# Nanobody substitutions at a helical face of an Aeromonas LprI-domain protein

The nanobody covers a mostly helical surface of the lysozyme inhibitor LprI N-terminal domain-containing protein from Aeromonas. Leucines and an isoleucine form a nonpolar patch there, among glutamates, aspartates and lysines. All structures and binding outcomes here are computed predictions, with no measurements behind them.

Target sequence: MVFTLLFSLHANAAFSAKESKELALINSQHEAKLIDAEKSFSNSVKEAIDNDPDKKDTILTLKKSWDEFIKAKCDLEVFESKGTDAETAELSNCLVNEYTNAEKYFEHILP

Starting nanobody: EVQLVESGGGVVQPGGSLRLSCVASRIILRLYAMAWYRQTPGNQRDWLATISRIGDTDYADSVKGRFTVSRDNAKNTVYLQMNSLRPEDTALYYCRDDRGDYWGQGTLVTVSS

The predicted pose of the binder on its target:
């Protein structure tokens, strides 16, 4: 009786805890990729400014416009996934892709 | 279920300071812009401040220079530092993500002499 009750409580908690742990791991992996992409983009902007300090204000204006574009585009792309289990993956993937593309631009304009 | 839980409200004298917290669960705060609102009885919620995913901030004129919004994505938390509080700042304070689907119960701030 005691073993069965403990097993039942552990099975219910483990099933819910297992599902929560698997989602948390997947979300953590998505977040880690986004952190890396944003850092790489930030570094590419810094390198562009360091290469041509006279263009700093213009580069920062472009960076701001690009951040706003990325938000608007990704909000549109994930519109249908709002409130679903897919939202986190789709939004983070969109952001990673867009910051990767933005980084490629700033790398392209370096000597 | 996404939950946003506000805390840190209380009773303070005019000129005082409070720091509000908004802790999110089941949502990765890093993915969203976040905002603070307040509401007095019988009125609509008034927007106060927004902080973008990347940390850019914007403020309503009524609080600019007195309130500061900040975020700690690692703690899944957004803050509102309120300085130079006035009696008209007495309200129920809410945080909200930029997708706009959920309001918490809020945290009460009372500024009275």
């Amino acid at each position: 009786m005691v073993f069965t009750l403990l097993f039942s409580l552990h099975a219910n908690a483990a099933f819910s805890a297992k599902e929560s742990k698997e989602l948390a791991l997947i979300n953590s992996q998505h977040e880690a990729k986004l952190i890396d992409a944003e850092k790489s983009f930030s570094n590419s902007v810094k390198e562009a400014i360091d290469n041509d300090p006279d263009k700093k204000d213009t580069i920062l204006t472009l960076k701001k416009s690009w951040d706003e574009f990325i938000k608007a585009k990704c909000d549109l792309e994930v519109f249908e996934s709002k409130g679903t289990d897919a939202e986190t993956a789709e939004l983070s993937n969109c952001l990673v892709n867009e910051y990767t593309n933005a980084e490629k631009y700033f790398e392209h304009i370096l000597p | 279920e996404v939950q946003l839980v506000e805390s840190g409200g209380g009773v303070v004298q005019p000129g005082g300071s409070l720091r509000l917290s908004c802790v999110a669960s089941r949502i990765i705060l890093r993915l969203y812009a976040m905002a603070w609102y307040r509401q007095t009885p019988g009125n609509q919620r008034d927007w106060l401040a927004t902080i973008s995913r990347i940390g850019d901030t914007d403020y309503a004129d009524s609080v600019k220079g007195r309130f500061t919004v900040s975020r700690d994505n690692a703690k899944n938390t957004v803050y509102l530092q309120m300085n130079s509080l006035r009696p008209e700042d007495t309200a129920l304070y809410y945080c909200r993500d930029d997708r706009g689907d959920y309001w918490g119960q809020g945290t009460l701030v009372t500024v009275s002499s």

Numbering runs sequentially along each chain, not by an antibody scheme. In the binder's CDR1, I28 lies against target N27 and E31, while R30 forms a salt bridge with target E31 and touches L34 and I35. Binder L31 rests on target T88, L91 and S92, and binder Y32 meets target E87 and L91. In CDR2, R53 reaches target E38, L95 and Y99, and I54 touches target D67. In CDR3, D98, R99 and D101 form salt bridges with target K71, E87 and K82, respectively.

Each trial makes its substitutions in the working design, the best nanobody so far, and is compared with it.

## Trial 1: D56→W

With D56→W in CDR2, the modelled complex seems more tightly bound. The aspartate has no steady partner, whereas the tryptophan lies against target K64, plausibly covering the lysine's hydrocarbon stem. The gain comes although binder R53 loses its hydrogen bond to target Y99 and binder R99 its packing against target K82. W56 enters the working design.

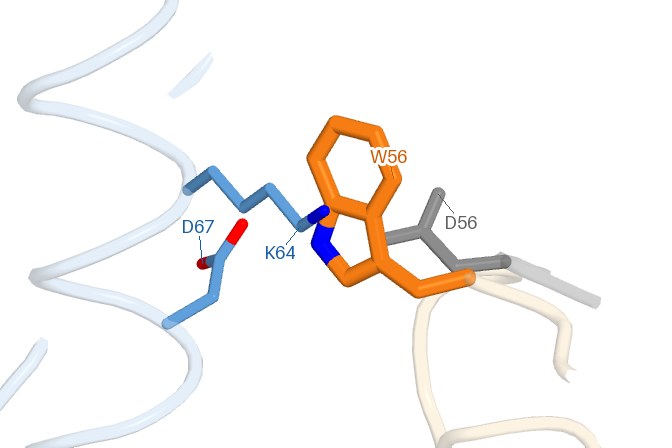
D56→W, with the old side chain in gray, the new one in orange, and target K64 and D67 in blue. In every panel, a dashed line is a polar contact in that particular model; the description keeps to bonds found in a majority of the models.

## Trial 2: Y32→H

When Y32→H is applied in CDR1, predicted binding weakens sharply. The tyrosine hydrogen-bonds to target E87 and lies against both E87 and L91; the histidine variant cannot be placed reliably. The shorter, more polar ring may be unable to serve the carboxylate and the leucine together. Y32 stays.

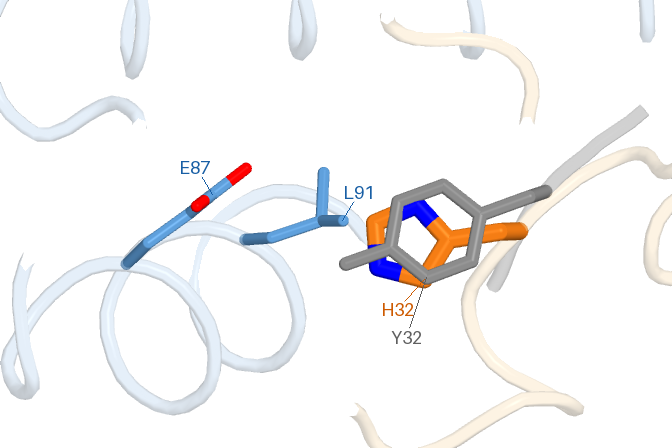
Y32→H beside target E87 and L91.

## Trial 3: I54→N and W56→D

Were the binder to take on I54→N and W56→D, the expected result would be a large loss of binding. In the working design, these CDR2 residues rest on target D67 and K64, respectively, and no dependable arrangement emerges for the variant. Lost nonpolar surface is a possible cause, but the substitutions are not separated here. Neither is kept.

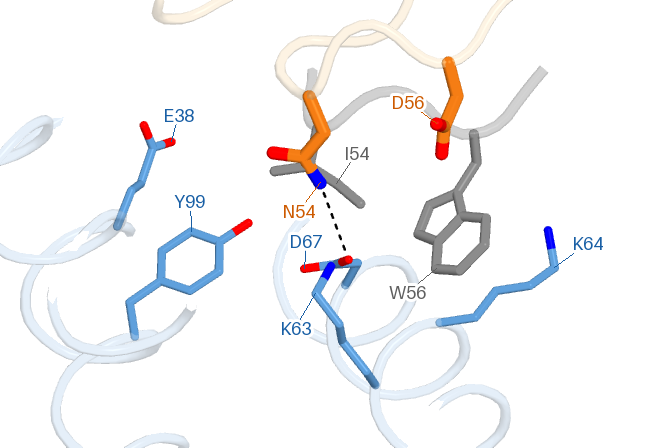
I54→N and W56→D near target E38, K64, D67 and Y99.

## Trial 4: L31→G and R99→Y

With L31→G and R99→Y, the computed complex seems far more loosely bound, and its geometry is uncertain. Glycine removes the CDR1 side chain that covers target T88, L91 and S92, while tyrosine removes the CDR3 charge paired with target E87. Either could be responsible, and both are discarded.

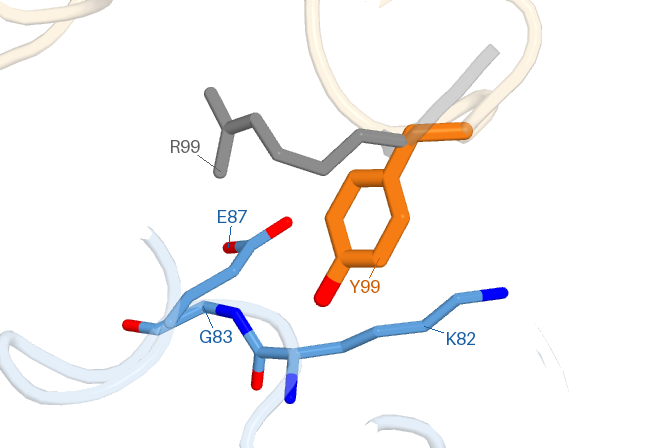
R99→Y, overlaid on the earlier design's pose, with target K82, G83 and E87.

## Trial 5: R30→F

When R30→F is applied, contact with the target is expected to weaken greatly. This CDR1 arginine pairs with target E31 and also lies along I35. Phenylalanine offers nonpolar surface but no charge, which may explain why the variant has no well-defined placement. R30 remains.

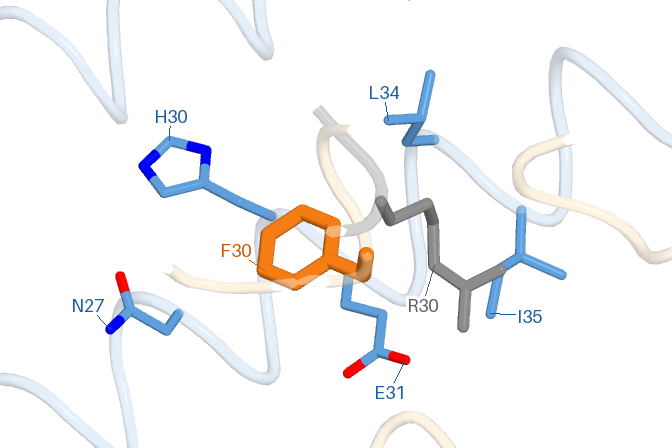
R30→F among target N27, E31, L34 and I35.

## Trial 6: R99→H

Were the binder to take on R99→H, predicted binding would improve. Arginine makes a salt bridge with target E87; histidine hydrogen-bonds to target D75 and E87 and leans against K82. A compact, largely neutral ring probably suits this mixture of acids and lysine better. The nanobody also shifts, and binder R53 regains its hydrogen bond to target Y99. H99 is carried forward.

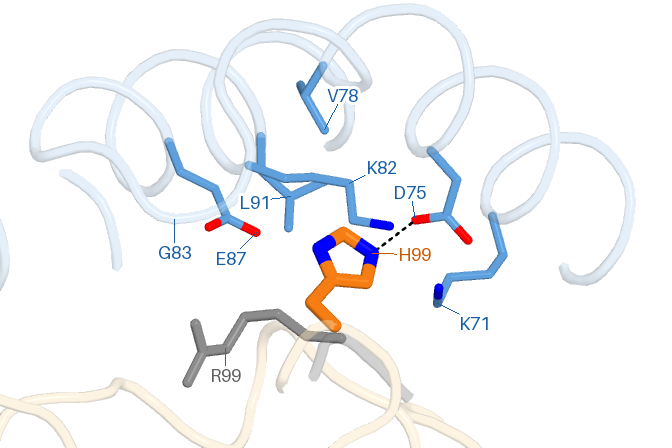
R99→H with target D75, V78, K82 and E87.

## Trial 7: Y102→I

With Y102→I in CDR3, the modelled complex seems much more loosely bound. Neither side chain touches the target consistently, so the contacts do not explain the result. The working design retains Y102.

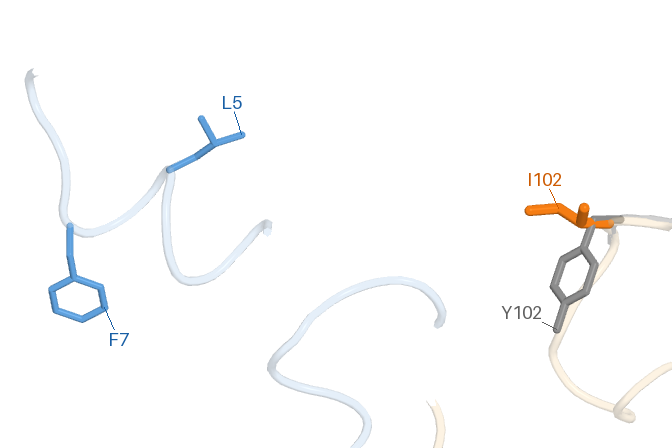
Y102→I, with target L5 and F7 drawn.

## Trial 8: Y32→D

When Y32→D is applied, computed binding falls steeply, leaving no trustworthy bound structure. Aspartate lacks the ring that covers target L91 and would replace a hydrogen-bond donor near target E87 with a like charge. Both effects could contribute, and Y32 is kept.

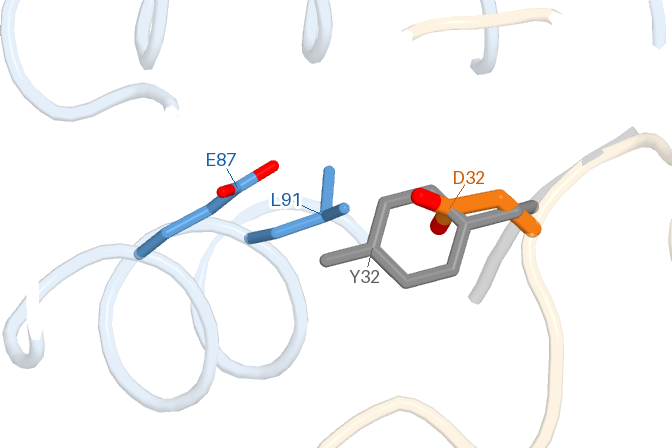
Y32→D, superimposed on the earlier design's pose, near target E87 and L91.

## Trial 9: L31→Y and Y102→G

Adopting L31→Y and Y102→G would bring a large predicted loss of binding, with the nanobody's position unresolved. Tyrosine may be too bulky for the leucine's place on target T88, L91 and S92. However, binder Y102, despite having no steady contact, is already sensitive to replacement in trial 7, so the blame cannot be assigned. Neither substitution is retained.

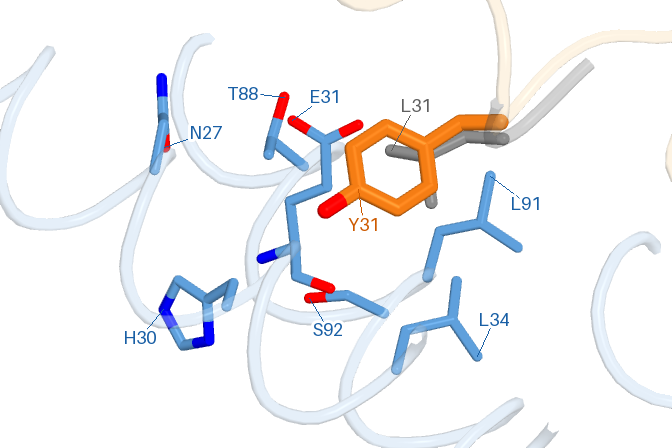
L31→Y, laid onto the earlier design's pose, with target L34, T88, L91 and S92.

## Trial 10: R30→F

With R30→F, now in the design carrying H99, the predicted complex again seems far more loosely bound. Here the arginine bridges to target E31 and touches L34 and I35, while the variant has no reliable placement. The repeat supports the inference that this position needs more than nonpolar contact. R30 stays.

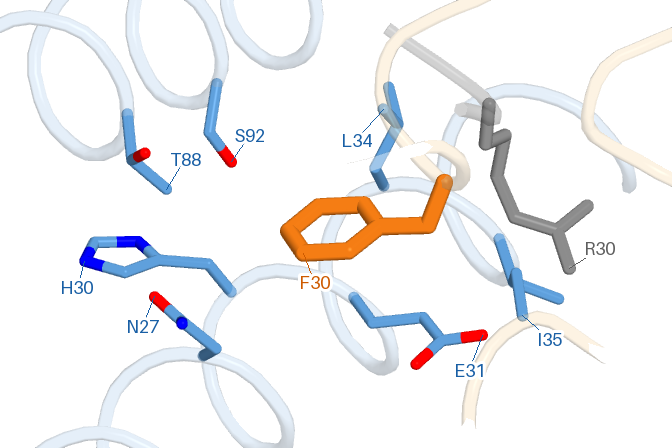
R30→F near target E31, L34, I35, T88 and S92.

## Trial 11: I28→Y and I54→M

When I28→Y and I54→M are applied, predicted binding persists about unchanged. Binder Y28 keeps the contacts with target N27 and E31 and adds T88; binder M54 keeps target D67 and adds E38 and Y99. The nanobody shifts, bringing its W56 against target K63 and D67, with a hydrogen bond to the latter, while binder R53 loses its bond to target Y99. The added contacts bring no evident net benefit, and the working design stands.

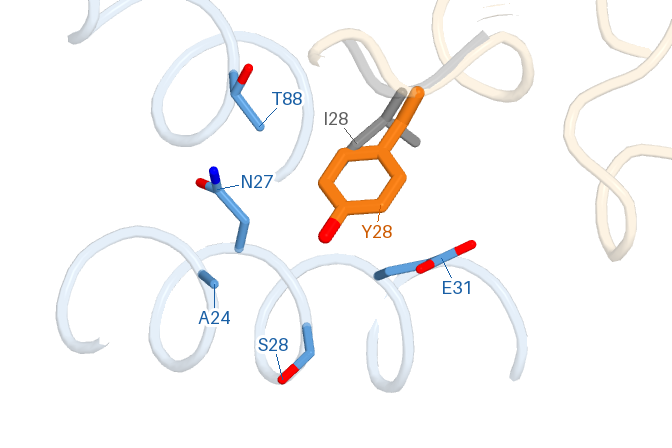
I28→Y beside target N27, E31 and T88.

## Trial 12: Y32→L and R53→K

Were the binder to take on Y32→L and R53→K, a large loss of binding would be expected. No convincing bound arrangement emerges. Leucine cannot reproduce the tyrosine's hydrogen bond to target E87. Lysine keeps the charge but may not span target E38, K71, L95 and Y99 as arginine does. Their separate effects are unknown, and both are dropped.

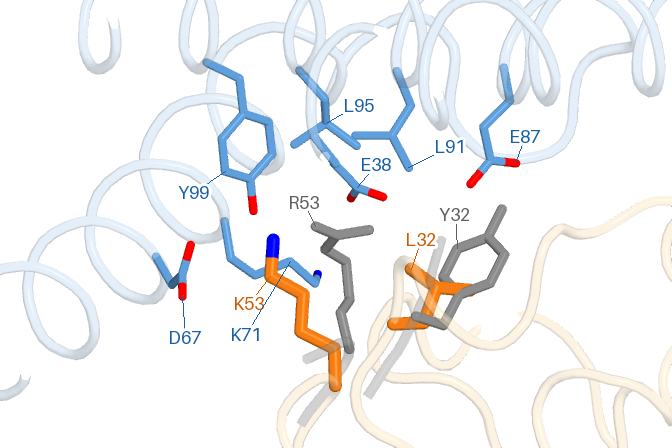
Y32→L and R53→K with target E38, K71, E87, L91, L95 and Y99.

## Trial 13: L31→I

With L31→I, the modelled complex seems much more loosely bound, and its geometry is unsettled. Isoleucine matches leucine in size but branches closer to the backbone. This suggests that the fit against target T88, L91 and S92, or the loop conformation behind it, depends on shape. Binder L31 remains.

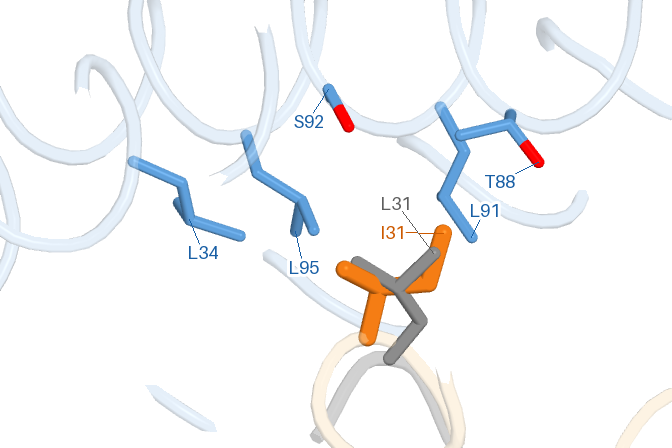
L31→I among target L34, T88, L91, S92 and L95.

## Trial 14: H99→N

When H99→N is applied, contact with the target is predicted to weaken greatly. The nanobody shifts, the hydrogen bonds to target D75 and E87 disappear, and asparagine only grazes target K82. Polarity alone appears insufficient without the ring's reach and surface. H99 is kept.

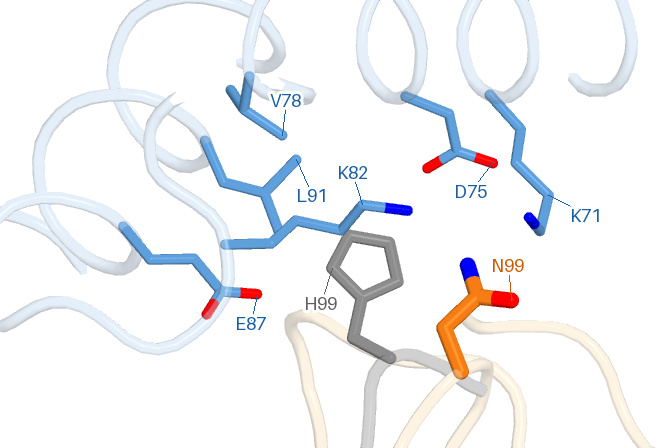
H99→N with target D75, V78, K82 and E87.

## Trial 15: I54→Y

Taking on I54→Y would cause a large loss of computed binding. Isoleucine sits against target D67, whereas the tyrosine variant cannot be positioned with confidence. A large, rigid ring may crowd this part of the helix. The substitution is set aside.

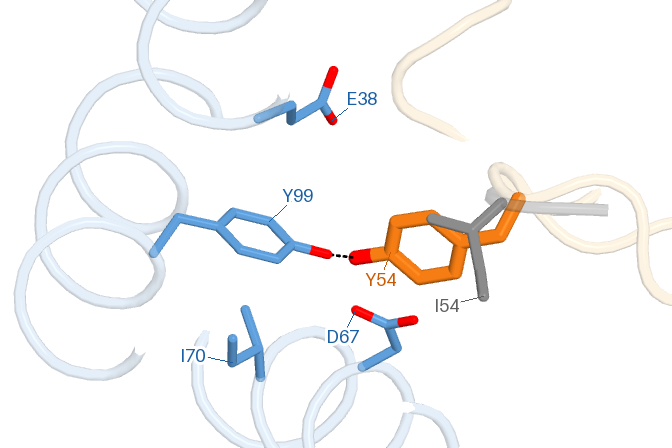
I54→Y near target E38, D67, I70 and Y99.

## Trial 16: I54→V and W56→D

With I54→V and W56→D, the modelled complex seems more tightly bound. Valine preserves the contact with target D67, and aspartate replaces the tryptophan's packing against target K64 with a salt bridge. Binder R53 loses its hydrogen bond to target Y99.

Binder D56 lacks this bridge in the starting design and fares poorly alongside N54 in trial 3. Its value therefore seems to depend on context, perhaps the smaller V54 or the shift that accompanies H99. Neither substitution can be credited alone, and both are carried forward.

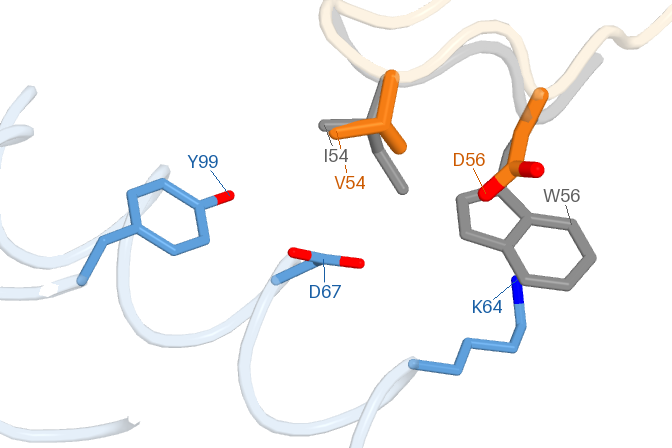
I54→V and W56→D with target K64, D67 and Y99.

## The resulting design

The best design overall comes from trial 16 and is predicted to bind far better than the start, with a confidently modelled interface. Because position 56 returns to aspartate, the net substitutions are I54→V and R99→H.

Final nanobody: EVQLVESGGGVVQPGGSLRLSCVASRIILRLYAMAWYRQTPGNQRDWLATISRVGDTDYADSVKGRFTVSRDNAKNTVYLQMNSLRPEDTALYYCRDDHGDYWGQGTLVTVSS

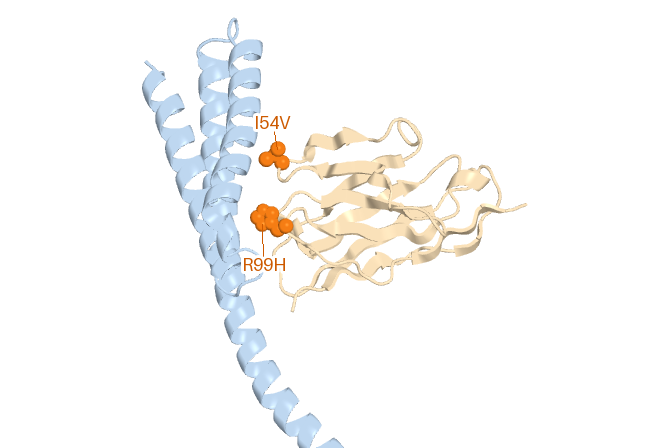
The whole final complex, with the target in pale blue, the binder in pale orange, and the changed side chains, V54 and H99, as orange spheres.

## What this target wants from a binder

In CDR1, the predictions favor R30 for its charge and long stem at target E31, L34 and I35, and a leucine at binder position 31 against target T88, L91 and S92. At position 32 they favor tyrosine, offering a hydroxyl to target E87 and a ring to L91. Position 28 appears more tolerant, though it is changed only alongside position 54.

In CDR2, they favor keeping R53 opposite target E38 and a modest aliphatic residue at 54 against target D67. Position 56 can meet target K64 through tryptophan packing or an aspartate salt bridge, depending on the rest of the binder. In CDR3, histidine at 99 is preferred between target D75, E87 and K82. Binder D98 pairs with target K71 but is never varied.

The predictions argue against trading the binder's R30 for phenylalanine, shortening Y32, reshaping L31, putting tyrosine at 54 or asparagine at 99, and replacing Y102 merely because it lacks contacts. On this surface they favor matched shape and polar partners over simply adding contacts.